The target is a protein phosphatase from Halobacteria, possibly a single domain of it.

Target sequence: MSRGDRFAPAAPGEEVVHGAAAPGFGRLDPTAAVDDWIAAMRERGVQRVCCLLSERQLERYGDLVGQYQRAFGREQVLHAPVPDHHLAARETLTDEVLPFFETADEQGEPVVTHCLAGIGRTGHVLAAWLVHARGYDPEGTIETVESTGRRPRDAVASGNATETELLALLESLA

Starting nanobody binder, numbered sequentially along the chain: DVQLVESGGGLVQPGGSLRLSCAASESIFSFSTMAWYRQGPGEQRELVAVITSDGDTDYADSVKGRFTISRDNAKNMVYLLMSNLRPEDTAVYYCNREFGEPWGQGTQVTVSS

Structure prediction before any mutation:
């Protein structure tokens, strides 16, 4: 099933951490797409979900996190909201997202992380993972994630952070 | 830091047309999913049209075939072309970015004979 969900690994050759767009991205009623999205992720071998949607974006779904938990298991789902077009807080990465990815990586169990469009916040978080766990330096991780069609610099382009702030955050995660 | 300014509303006869405009103040507009909502008297705000950054569109059944959402990324503008208007289309229309905050002030559309 090809659905414009933008599912792809964090980098060429990455087998565990993936990015995607939210269920029903661009649809008037995204709730109708949730079951199909979950089925598509499971068909691809995904066993864990990290949802980056802001609380307001999540409200469009009713109980999306609960739907994920019922499908994947309560411990297999993380909701780590990141404000759209912003960097993730360092503590969100170090205390929630990266440990969640580490567990998936240690067990060889694919995880998908998603925001709304699967480009900005998703790209930022994937870049953070590659620095943290795959030996990338900050500029290299940004270039790699950009090669997959994502925008790890989205917060910078939006004027909500500087390039220096982005690079310093990434460096701190190595 | 995002402002949304709706315009183009007014009084129109049934069967008429209006084009609503939404000006956005941010430089990253071209990457945003944009939407039009409307709120009729005594009703909840309802989503009527969506356009993704790639130009894909979706519409509520009540307006499909009569309304067209479009965007001009160079101007940071979203439009709603409304044709064959009916009294039930009477509402305040709101532009929205990414299905979140902020909301603009809206623009009133009134369809009456």
């Amino acid at each position: 099933m090809s659905r414009g969900d933008r599912f792809a690994p964090a980098a060429p050759g990455e087998e565990v951490v993936h990015g995607a767009a939210a269920p029903g991205f661009g649809r008037l009623d995204p709730t109708a797409a949730v079951d199909d999205w979950i089925a598509a992720m499971r068909e691809r071998g995904v066993q864990r979900v990290c949802c980056l949607l802001s609380e307001r974006q999540l409200e469009r779904y009713g109980d999306l996190v609960g739907q994920y938990q019922r499908a994947f298991g309560r411990e297999q789902v993380l909701h780590a909201p990141v404000p759209d077009h912003h960097l993730a807080a360092r503590e969100t990465l170090t205390d929630e997202v990266l440990p969640f990815f580490e567990t998936a990586d240690e067990q060889g169990e694919p995880v998908v992380t998603h925001c709304l469009a699967g480009i900005g916040r998703t790209g930022h978080v994937l870049a953070a993972w590659l620095v943290h766990a795959r030996g990338y330096d900050p500029e290299g991780t940004i270039e790699t994630v950009e090669s997959t069609g994502r925008r790890p610099r989205d917060a910078v382009a939006s004027g909500n952070a500087t390039e220096t702030e982005l690079l310093a955050l990434l460096e701190s995660l190595a | 830091d995002v402002q949304l300014v709706e315009s183009g509303g007014g009084l129109v006869q049934p069967g008429g047309s209006l084009r609503l405009s939404c000006a956005a103040s941010e430089s990253i507009f071209s990457f945003s999913t944009m939407a039009w909502y409307r709120q009729g008297p005594g009703e909840q705000r309802e989503l009527v049209a969506v356009i993704t950054s790639d130009g894909d569109t979706d519409y509520a059944d009540s307006v499909k075939g009569r309304f067209t959402i479009s965007r001009d990324n160079a101007k940071n503008m979203v439009y709603l072309l409304m044709s064959n208007l009916r009294p039930e289309d009477t509402a305040v229309y709101y532009c929205n970015r990414e299905f979140g905050e902020p909301w603009g002030q809206g623009t009133q559309v009134t369809v009456s004979s």

All structures and binding effects described here are computed, not measured.

## Variant 1: position 59

Binder Tyr59, in CDR2, only grazes target Leu28. What does Tyr59Gly do?

Prediction: The mutation is computed to be neutral, and the parent sequence stays. Glycine keeps the same marginal contact, so the ring probably adds little.

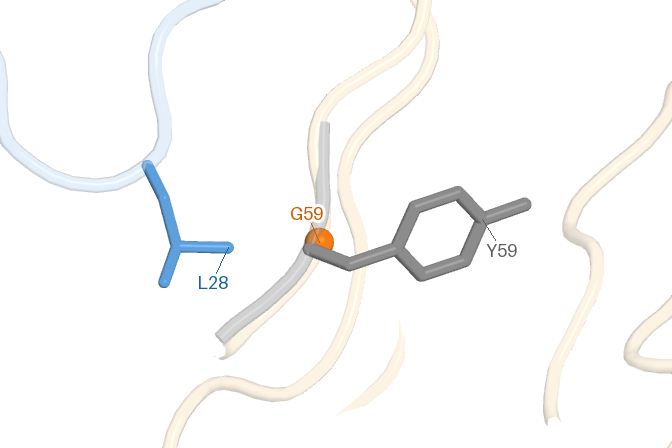
Tyr59Gly beside target Leu28, with old side chains in gray, new ones in orange and target residues in blue. In every panel, a dashed line is a polar contact in that particular model; the text counts only contacts that most of the models share.

## Variant 2: positions 32 and 101

Binder Ser32 brushes target His85, while Glu101 packs against target Arg56 and forms a salt bridge with it. How does Ser32Asp + Glu101Asp fare?

Prediction: The pair is computed to be favorable and becomes the parent sequence. Asp32 still brushes His85, and the shorter Asp101 keeps the bridge without the packing. Binder Ser53 and Arg97 gain hydrogen bonds to target Arg6 and Ser158, respectively. These may help, but neither mutation can be credited alone.

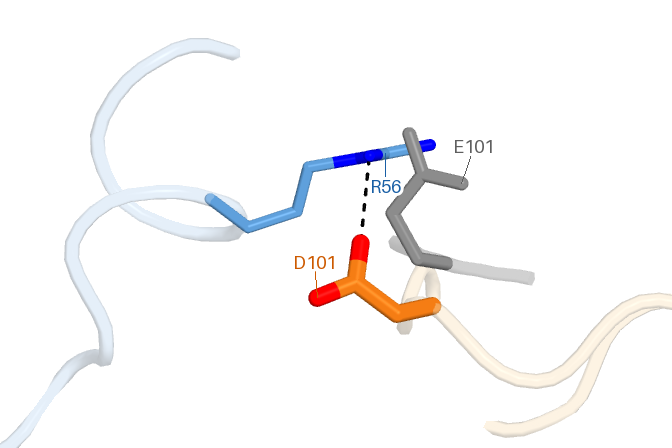
Glu101Asp with target Arg56.

## Variant 3: positions 28 and 97

Binder Ile28 rests on target Arg151. Arg97 packs against target His85 and hydrogen-bonds to it and Ser158. What follows from Ile28Leu + Arg97Lys?

Prediction: The computed effect is neutral, leaving the parent sequence in place. Leu28 has no steady contact and Lys97 hardly reaches His85. New interactions may compensate, including a hydrogen bond from binder Asp32 to His85.

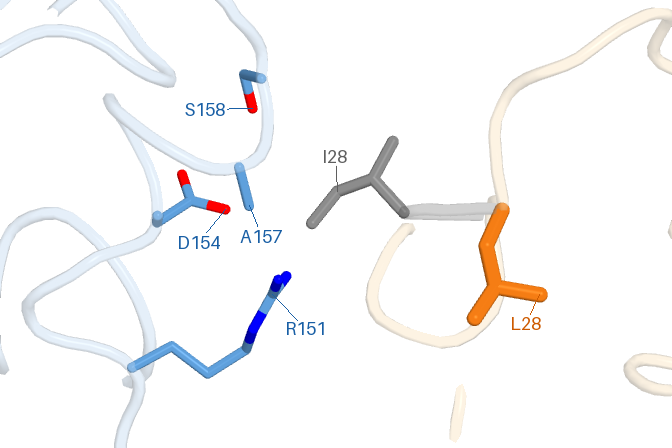
Ile28Leu near target Arg151, Asp154, Ala157 and Ser158.

## Variant 4: positions 31 and 32

Binder Phe31 lies against target Arg151, and Asp32 skims target His85. What about Phe31Glu + Asp32Leu?

Prediction: This variant is computed to be unfavorable. Glu31 keeps the packing and adds a salt bridge to Arg151, while Leu32 remains peripheral. The bridge may not repay the loss of an aromatic face or of Asp32, and CDR2 also loses contacts with target Gly26 and Arg6.

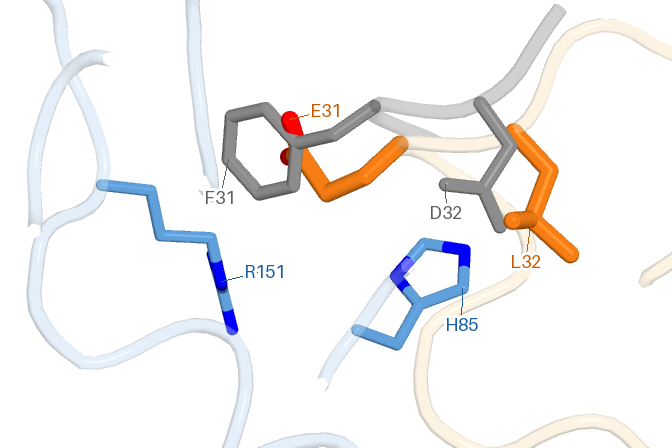
Phe31Glu + Asp32Leu with target His85 and Arg151.

## Variant 5: positions 33 and 53

Binder Thr33 lightly touches target Phe25, and Ser53 hydrogen-bonds to target Arg6. What happens when Thr33Ser + Ser53Thr removes one methyl group and adds another?

Prediction: The exchange is computed to be unfavorable. Ser33 packs on Phe25 and Thr53 keeps the hydrogen bond, so these contacts do not explain the result. Losses elsewhere, such as binder Thr52 against target Gly26, may contribute.

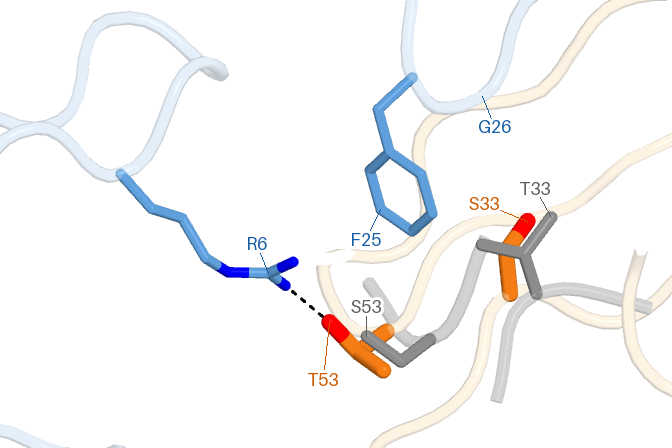
Thr33Ser + Ser53Thr near target Arg6, Phe25 and Gly26.

## Variant 6: position 101

Binder Asp101, in CDR3, forms a salt bridge with target Arg56. How does Asp101Thr compare?

Prediction: Threonine is computed to be unfavorable. It makes no steady target contact, which suggests that a short, uncharged side chain cannot engage Arg56.

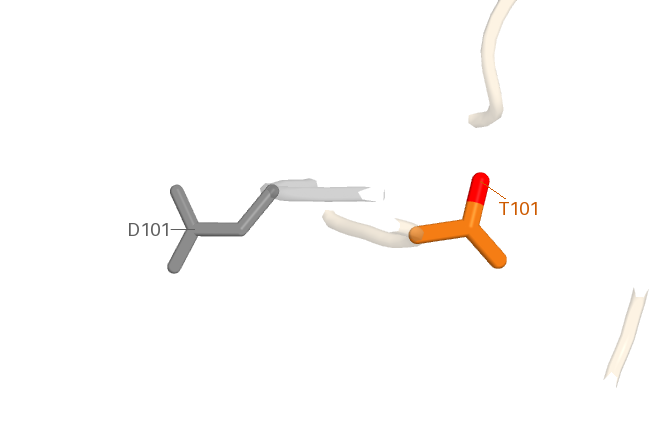
Asp101Thr, with the old binder overlaid on the new pose and no target residue close enough to draw.

## Variant 7: position 97

Binder Arg97 reaches target His85 and Ser158. What is the effect of Arg97Asn?

Prediction: The computed effect is unfavorable. Asn97 loses steady contact with the target, and binder Asp32 now lies near the like-charged target Asp84. Since lysine was tolerated in variant 3, length or positive charge may matter more than arginine's particular hydrogen bonds.

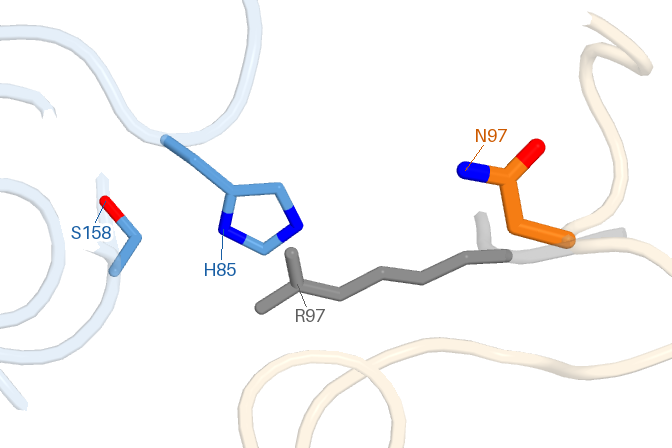
Arg97Asn with target His85 and Ser158.

## Variant 8: positions 31 and 53

Binder Phe31 packs against target Arg151, and Ser53 bonds to target Arg6. Where does Phe31Ile + Ser53Arg lead?

Prediction: Together they are computed to be unfavorable, and the binder shifts its pose. Ile31 has no lasting contact, and Arg53 only grazes target Ile119. Losing the ring or placing a positive charge near Arg6 could each be responsible.

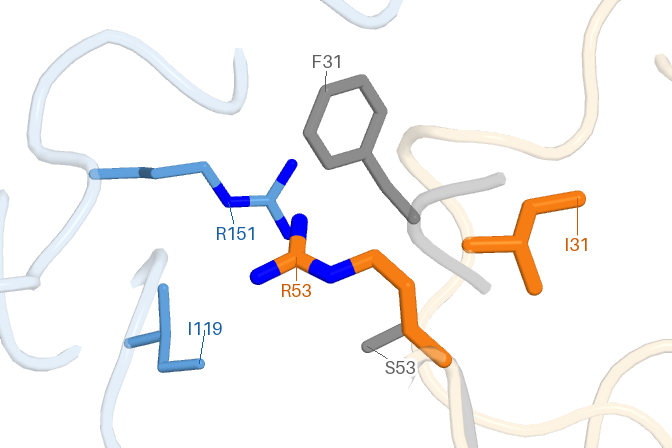
Phe31Ile + Ser53Arg near target Ile119 and Arg151, with the old binder overlaid on the new pose.

## Variant 9: position 98

Binder Glu98 packs on target His85 and Leu116, makes a backbone hydrogen bond with Gln57, and sits near the like-charged Asp84. What does Glu98Asp change?

Prediction: The shorter acid is computed to be favorable and joins the parent sequence. Asp98 hydrogen-bonds to His85 instead of packing on it, and its other contacts persist. Removing one methylene probably positions the carboxylate better for the histidine, although Asp84 remains close.

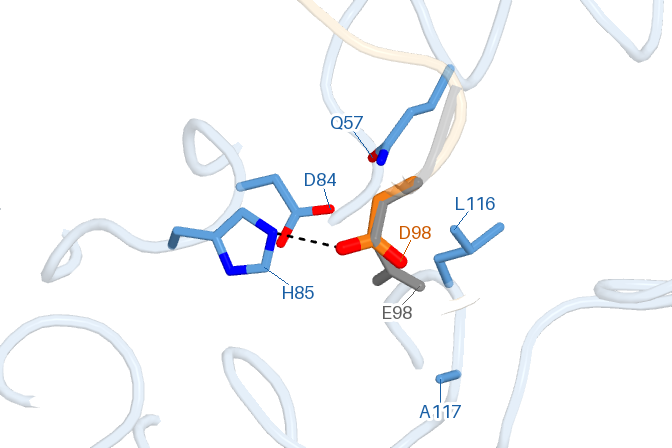
Glu98Asp among target Gln57, Asp84, His85 and Leu116.

## Variant 10: positions 52 and 53

Binder Thr52 sits on target Phe25 and Gly26, next to Ser53 and its bond to target Arg6. How does Thr52Phe + Ser53Gly turn out?

Prediction: This combination is computed to be unfavorable. Phe52 extends its packing to target Arg27, but Gly53 has no steady contact and binder Asp54 loses its salt bridge to Arg6. The bulky ring may displace its CDR2 neighbors.

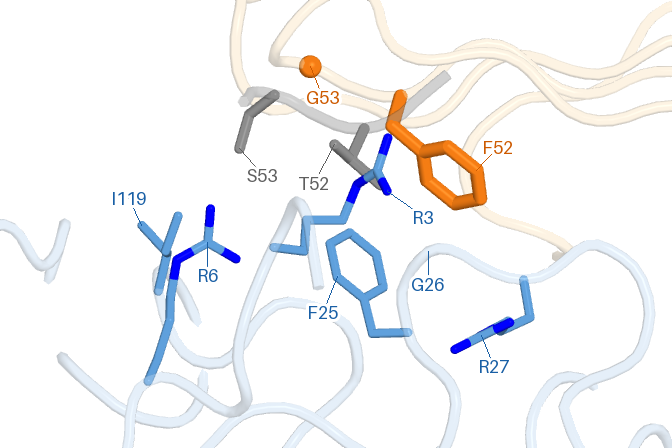
Thr52Phe + Ser53Gly near target Arg6, Phe25, Gly26 and Arg27.

## Variant 11: positions 33 and 99

Binder Thr33 brushes target Phe25 and Leu116, while Phe99 packs against target Arg60 and Leu116. What comes of Thr33Val + Phe99Gln?

Prediction: The variant is computed to be strongly unfavorable, with a shifted pose. Val33 packs on Phe25 and Gln99 hydrogen-bonds to target His85, but binder Asp98 loses its hold on Gln57, His85 and Leu116. The ring may have anchored CDR3, though this pair cannot establish that.

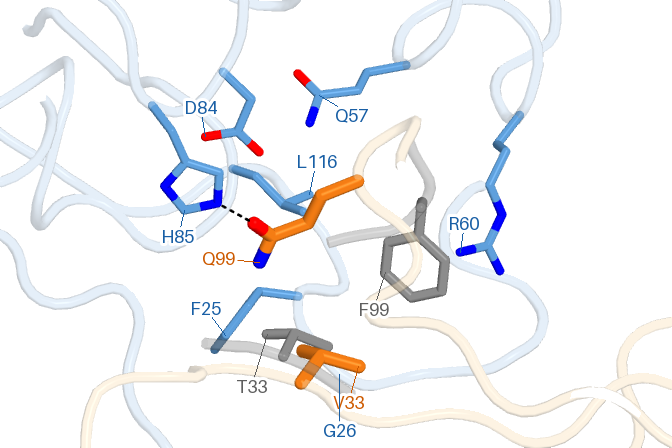
Thr33Val + Phe99Gln near target Phe25, Arg60, His85 and Leu116.

## Variant 12: positions 58 and 98

Binder Asp58 packs on target Arg27 and Leu28 and hydrogen-bonds to the Leu28 backbone. Asp98 engages target Gln57, His85 and Leu116. What does Asp58Tyr + Asp98Gln bring?

Prediction: Replacing both acids is computed to be strongly unfavorable. No reliable binding pose emerges, so new contacts cannot be assigned. Disturbing CDR2 and CDR3 together may remove two anchors.

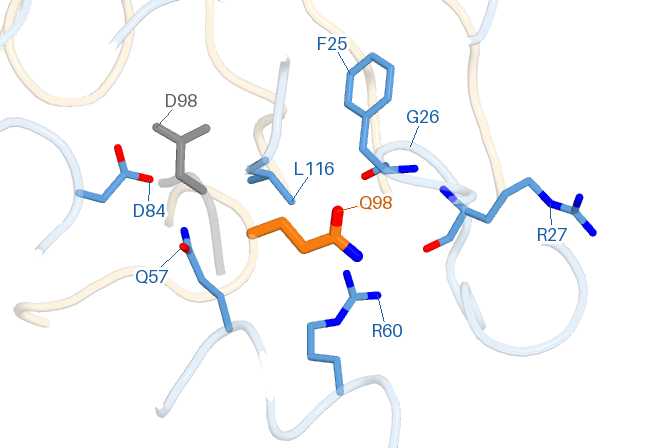
Asp98Gln, overlaid on the parent's pose, near target Gln57, Arg60, Asp84 and Leu116.

## Variant 13: position 58

Binder Asp58 lies along target Arg27 and Leu28, bonding to the latter's backbone. What happens with Asp58Arg?

Prediction: Charge reversal is computed to be strongly unfavorable, and the model cannot place the binder with confidence. Arginine probably cannot accept the backbone hydrogen bond as aspartate does, and it brings positive charge toward Arg27.

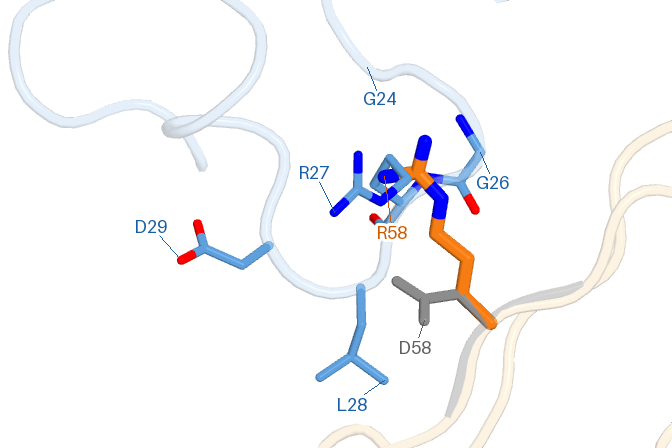
Asp58Arg, overlaid on the parent's pose, near target Gly26, Arg27, Leu28 and Asp29.

## Variant 14: position 52

Binder Thr52 rests against target Phe25 and Gly26. How does Thr52His perform?

Prediction: Histidine is computed to be unfavorable. It keeps both contacts, but binder Asp54 loses its bridge to target Arg6 and Asp58 stops packing on target Arg27. The same losses accompanied Phe52, suggesting that a ring here unsettles the surrounding loop.

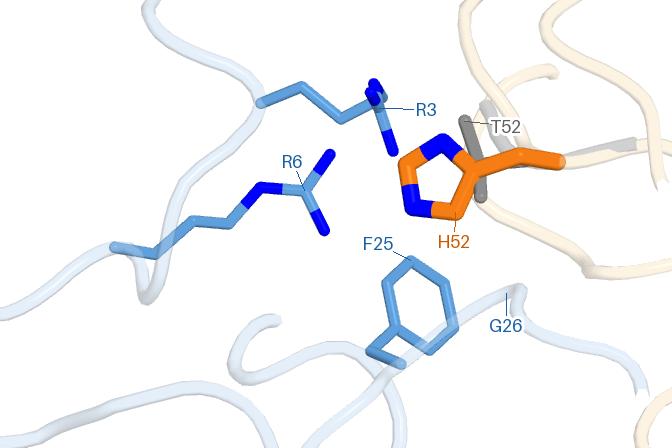
Thr52His near target Arg6, Phe25 and Gly26.

## Variant 15: positions 53 and 101

Binder Ser53 hydrogen-bonds to target Arg6, and Asp101 pairs with target Arg56. What results from Ser53Phe + Asp101Arg?

Prediction: The net effect is computed to be neutral, so the parent sequence is kept. Phe53 packs against target Arg6, Phe25, Ala117 and Ile119. Arg101, unlike the shorter threonine, reaches Arg56 and packs on it despite their like charges. The added packing may offset the lost salt bridge.

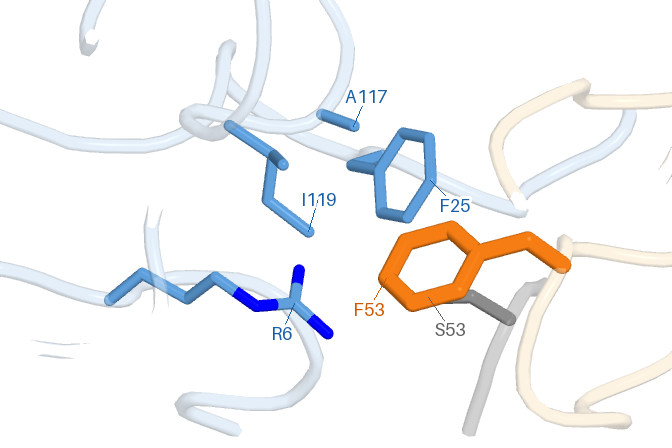
Ser53Phe among target Arg6, Phe25, Ala117 and Ile119.

## Variant 16: position 99

Binder Phe99 spans target Arg60 and Leu116. What is the consequence of Phe99Leu?

Prediction: This single mutation is computed to be strongly unfavorable. Leu99 still meets Arg60 but no longer packs on Leu116. Taken with variant 11, this suggests that the site needs a broad aromatic surface, and that hydrophobicity alone is insufficient.

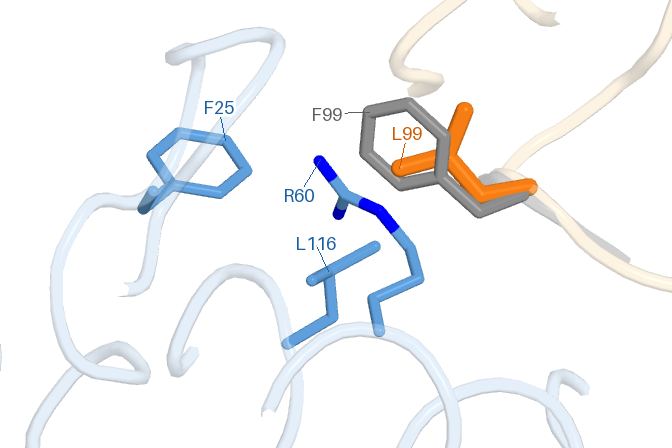
Phe99Leu near target Phe25, Arg60 and Leu116.

## Variant 17: positions 29 and 53

Binder Phe29 has no steady target contact, and Ser53 bonds to target Arg6. What should we expect from Phe29Ser + Ser53Gly?

Prediction: The two are computed to be favorable and enter the parent sequence. Ser29 grazes target Arg151 and Gly53 gives up the hydrogen bond, while binder Phe31 gains packing on target Gly120 and Asp154. Smaller side chains may let CDR1 settle closer, but neither mutation is tested alone.

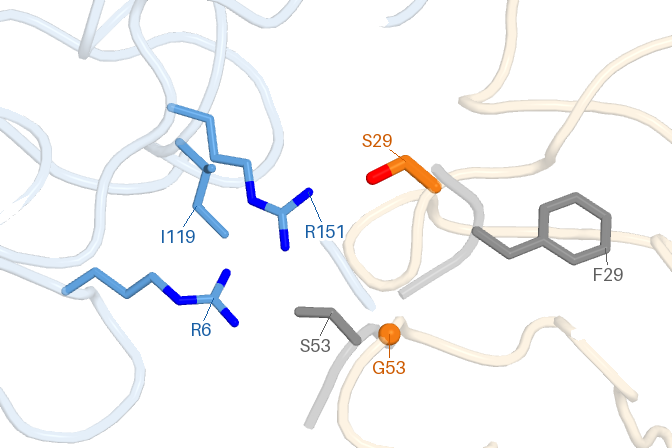
Phe29Ser + Ser53Gly near target Arg6, Ile119 and Arg151.

## Variant 18: positions 50 and 58

Binder Val50 packs on target Gly26 and Leu28. Asp58 now has a salt bridge to target Arg27 alongside its packing and its bond to the Leu28 backbone. How does Val50Leu + Asp58Arg do?

Prediction: The pair is computed to be unfavorable. Leu50 preserves valine's contacts, but Arg58 retains only the Leu28 packing, and binder Thr52 leaves target Phe25 and Gly26. Given variant 13, losing the acid is the likelier cause.

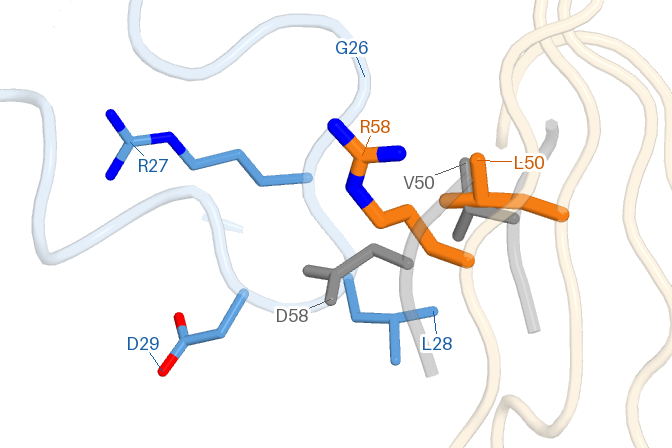
Val50Leu + Asp58Arg along target Gly26, Arg27 and Leu28.

## What the predictions favor

The best design is variant 17, which carries Phe29Ser + Ser32Asp + Ser53Gly + Glu98Asp + Glu101Asp. It is computed to be far more favorable than the starting nanobody, with a confidently modelled interface.

Final sequence: DVQLVESGGGLVQPGGSLRLSCAASESISSFDTMAWYRQGPGEQRELVAVITGDGDTDYADSVKGRFTISRDNAKNMVYLLMSNLRPEDTAVYYCNRDFGDPWGQGTQVTVSS

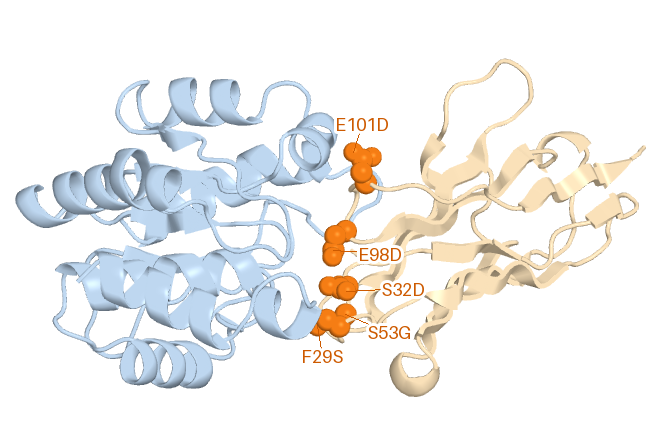
The final complex, with the target in pale blue, the binder in pale orange and side chains that differ from the start as orange spheres.

Against this arginine-rich surface, the predictions favor short acids on the binder: Asp58 at target Arg27 and the Leu28 backbone, Asp98 at His85, and Asp101 at Arg56. Binder Asp54 bridges to target Arg6, though it was never mutated.

They also favor two aromatic anchors. Binder Phe99 spans target Arg60 and Leu116, and Phe31 covers target Ile119, Gly120, Arg151 and Asp154, although Phe31 was only replaced in double mutants. Binder position 97 appears to need a long, positive side chain near target His85. Compact Thr52, together with Val50 and framework Leu47, fits the target stretch from Phe25 to Leu28. Binder positions 53 and 59 can do without a side chain.

The predictions disfavor rings at binder position 52, arginine at 58, nonaromatic residues at 99, and short neutral residues at 97 or 101. A new contact is worth pursuing mainly when the neighboring ones survive it.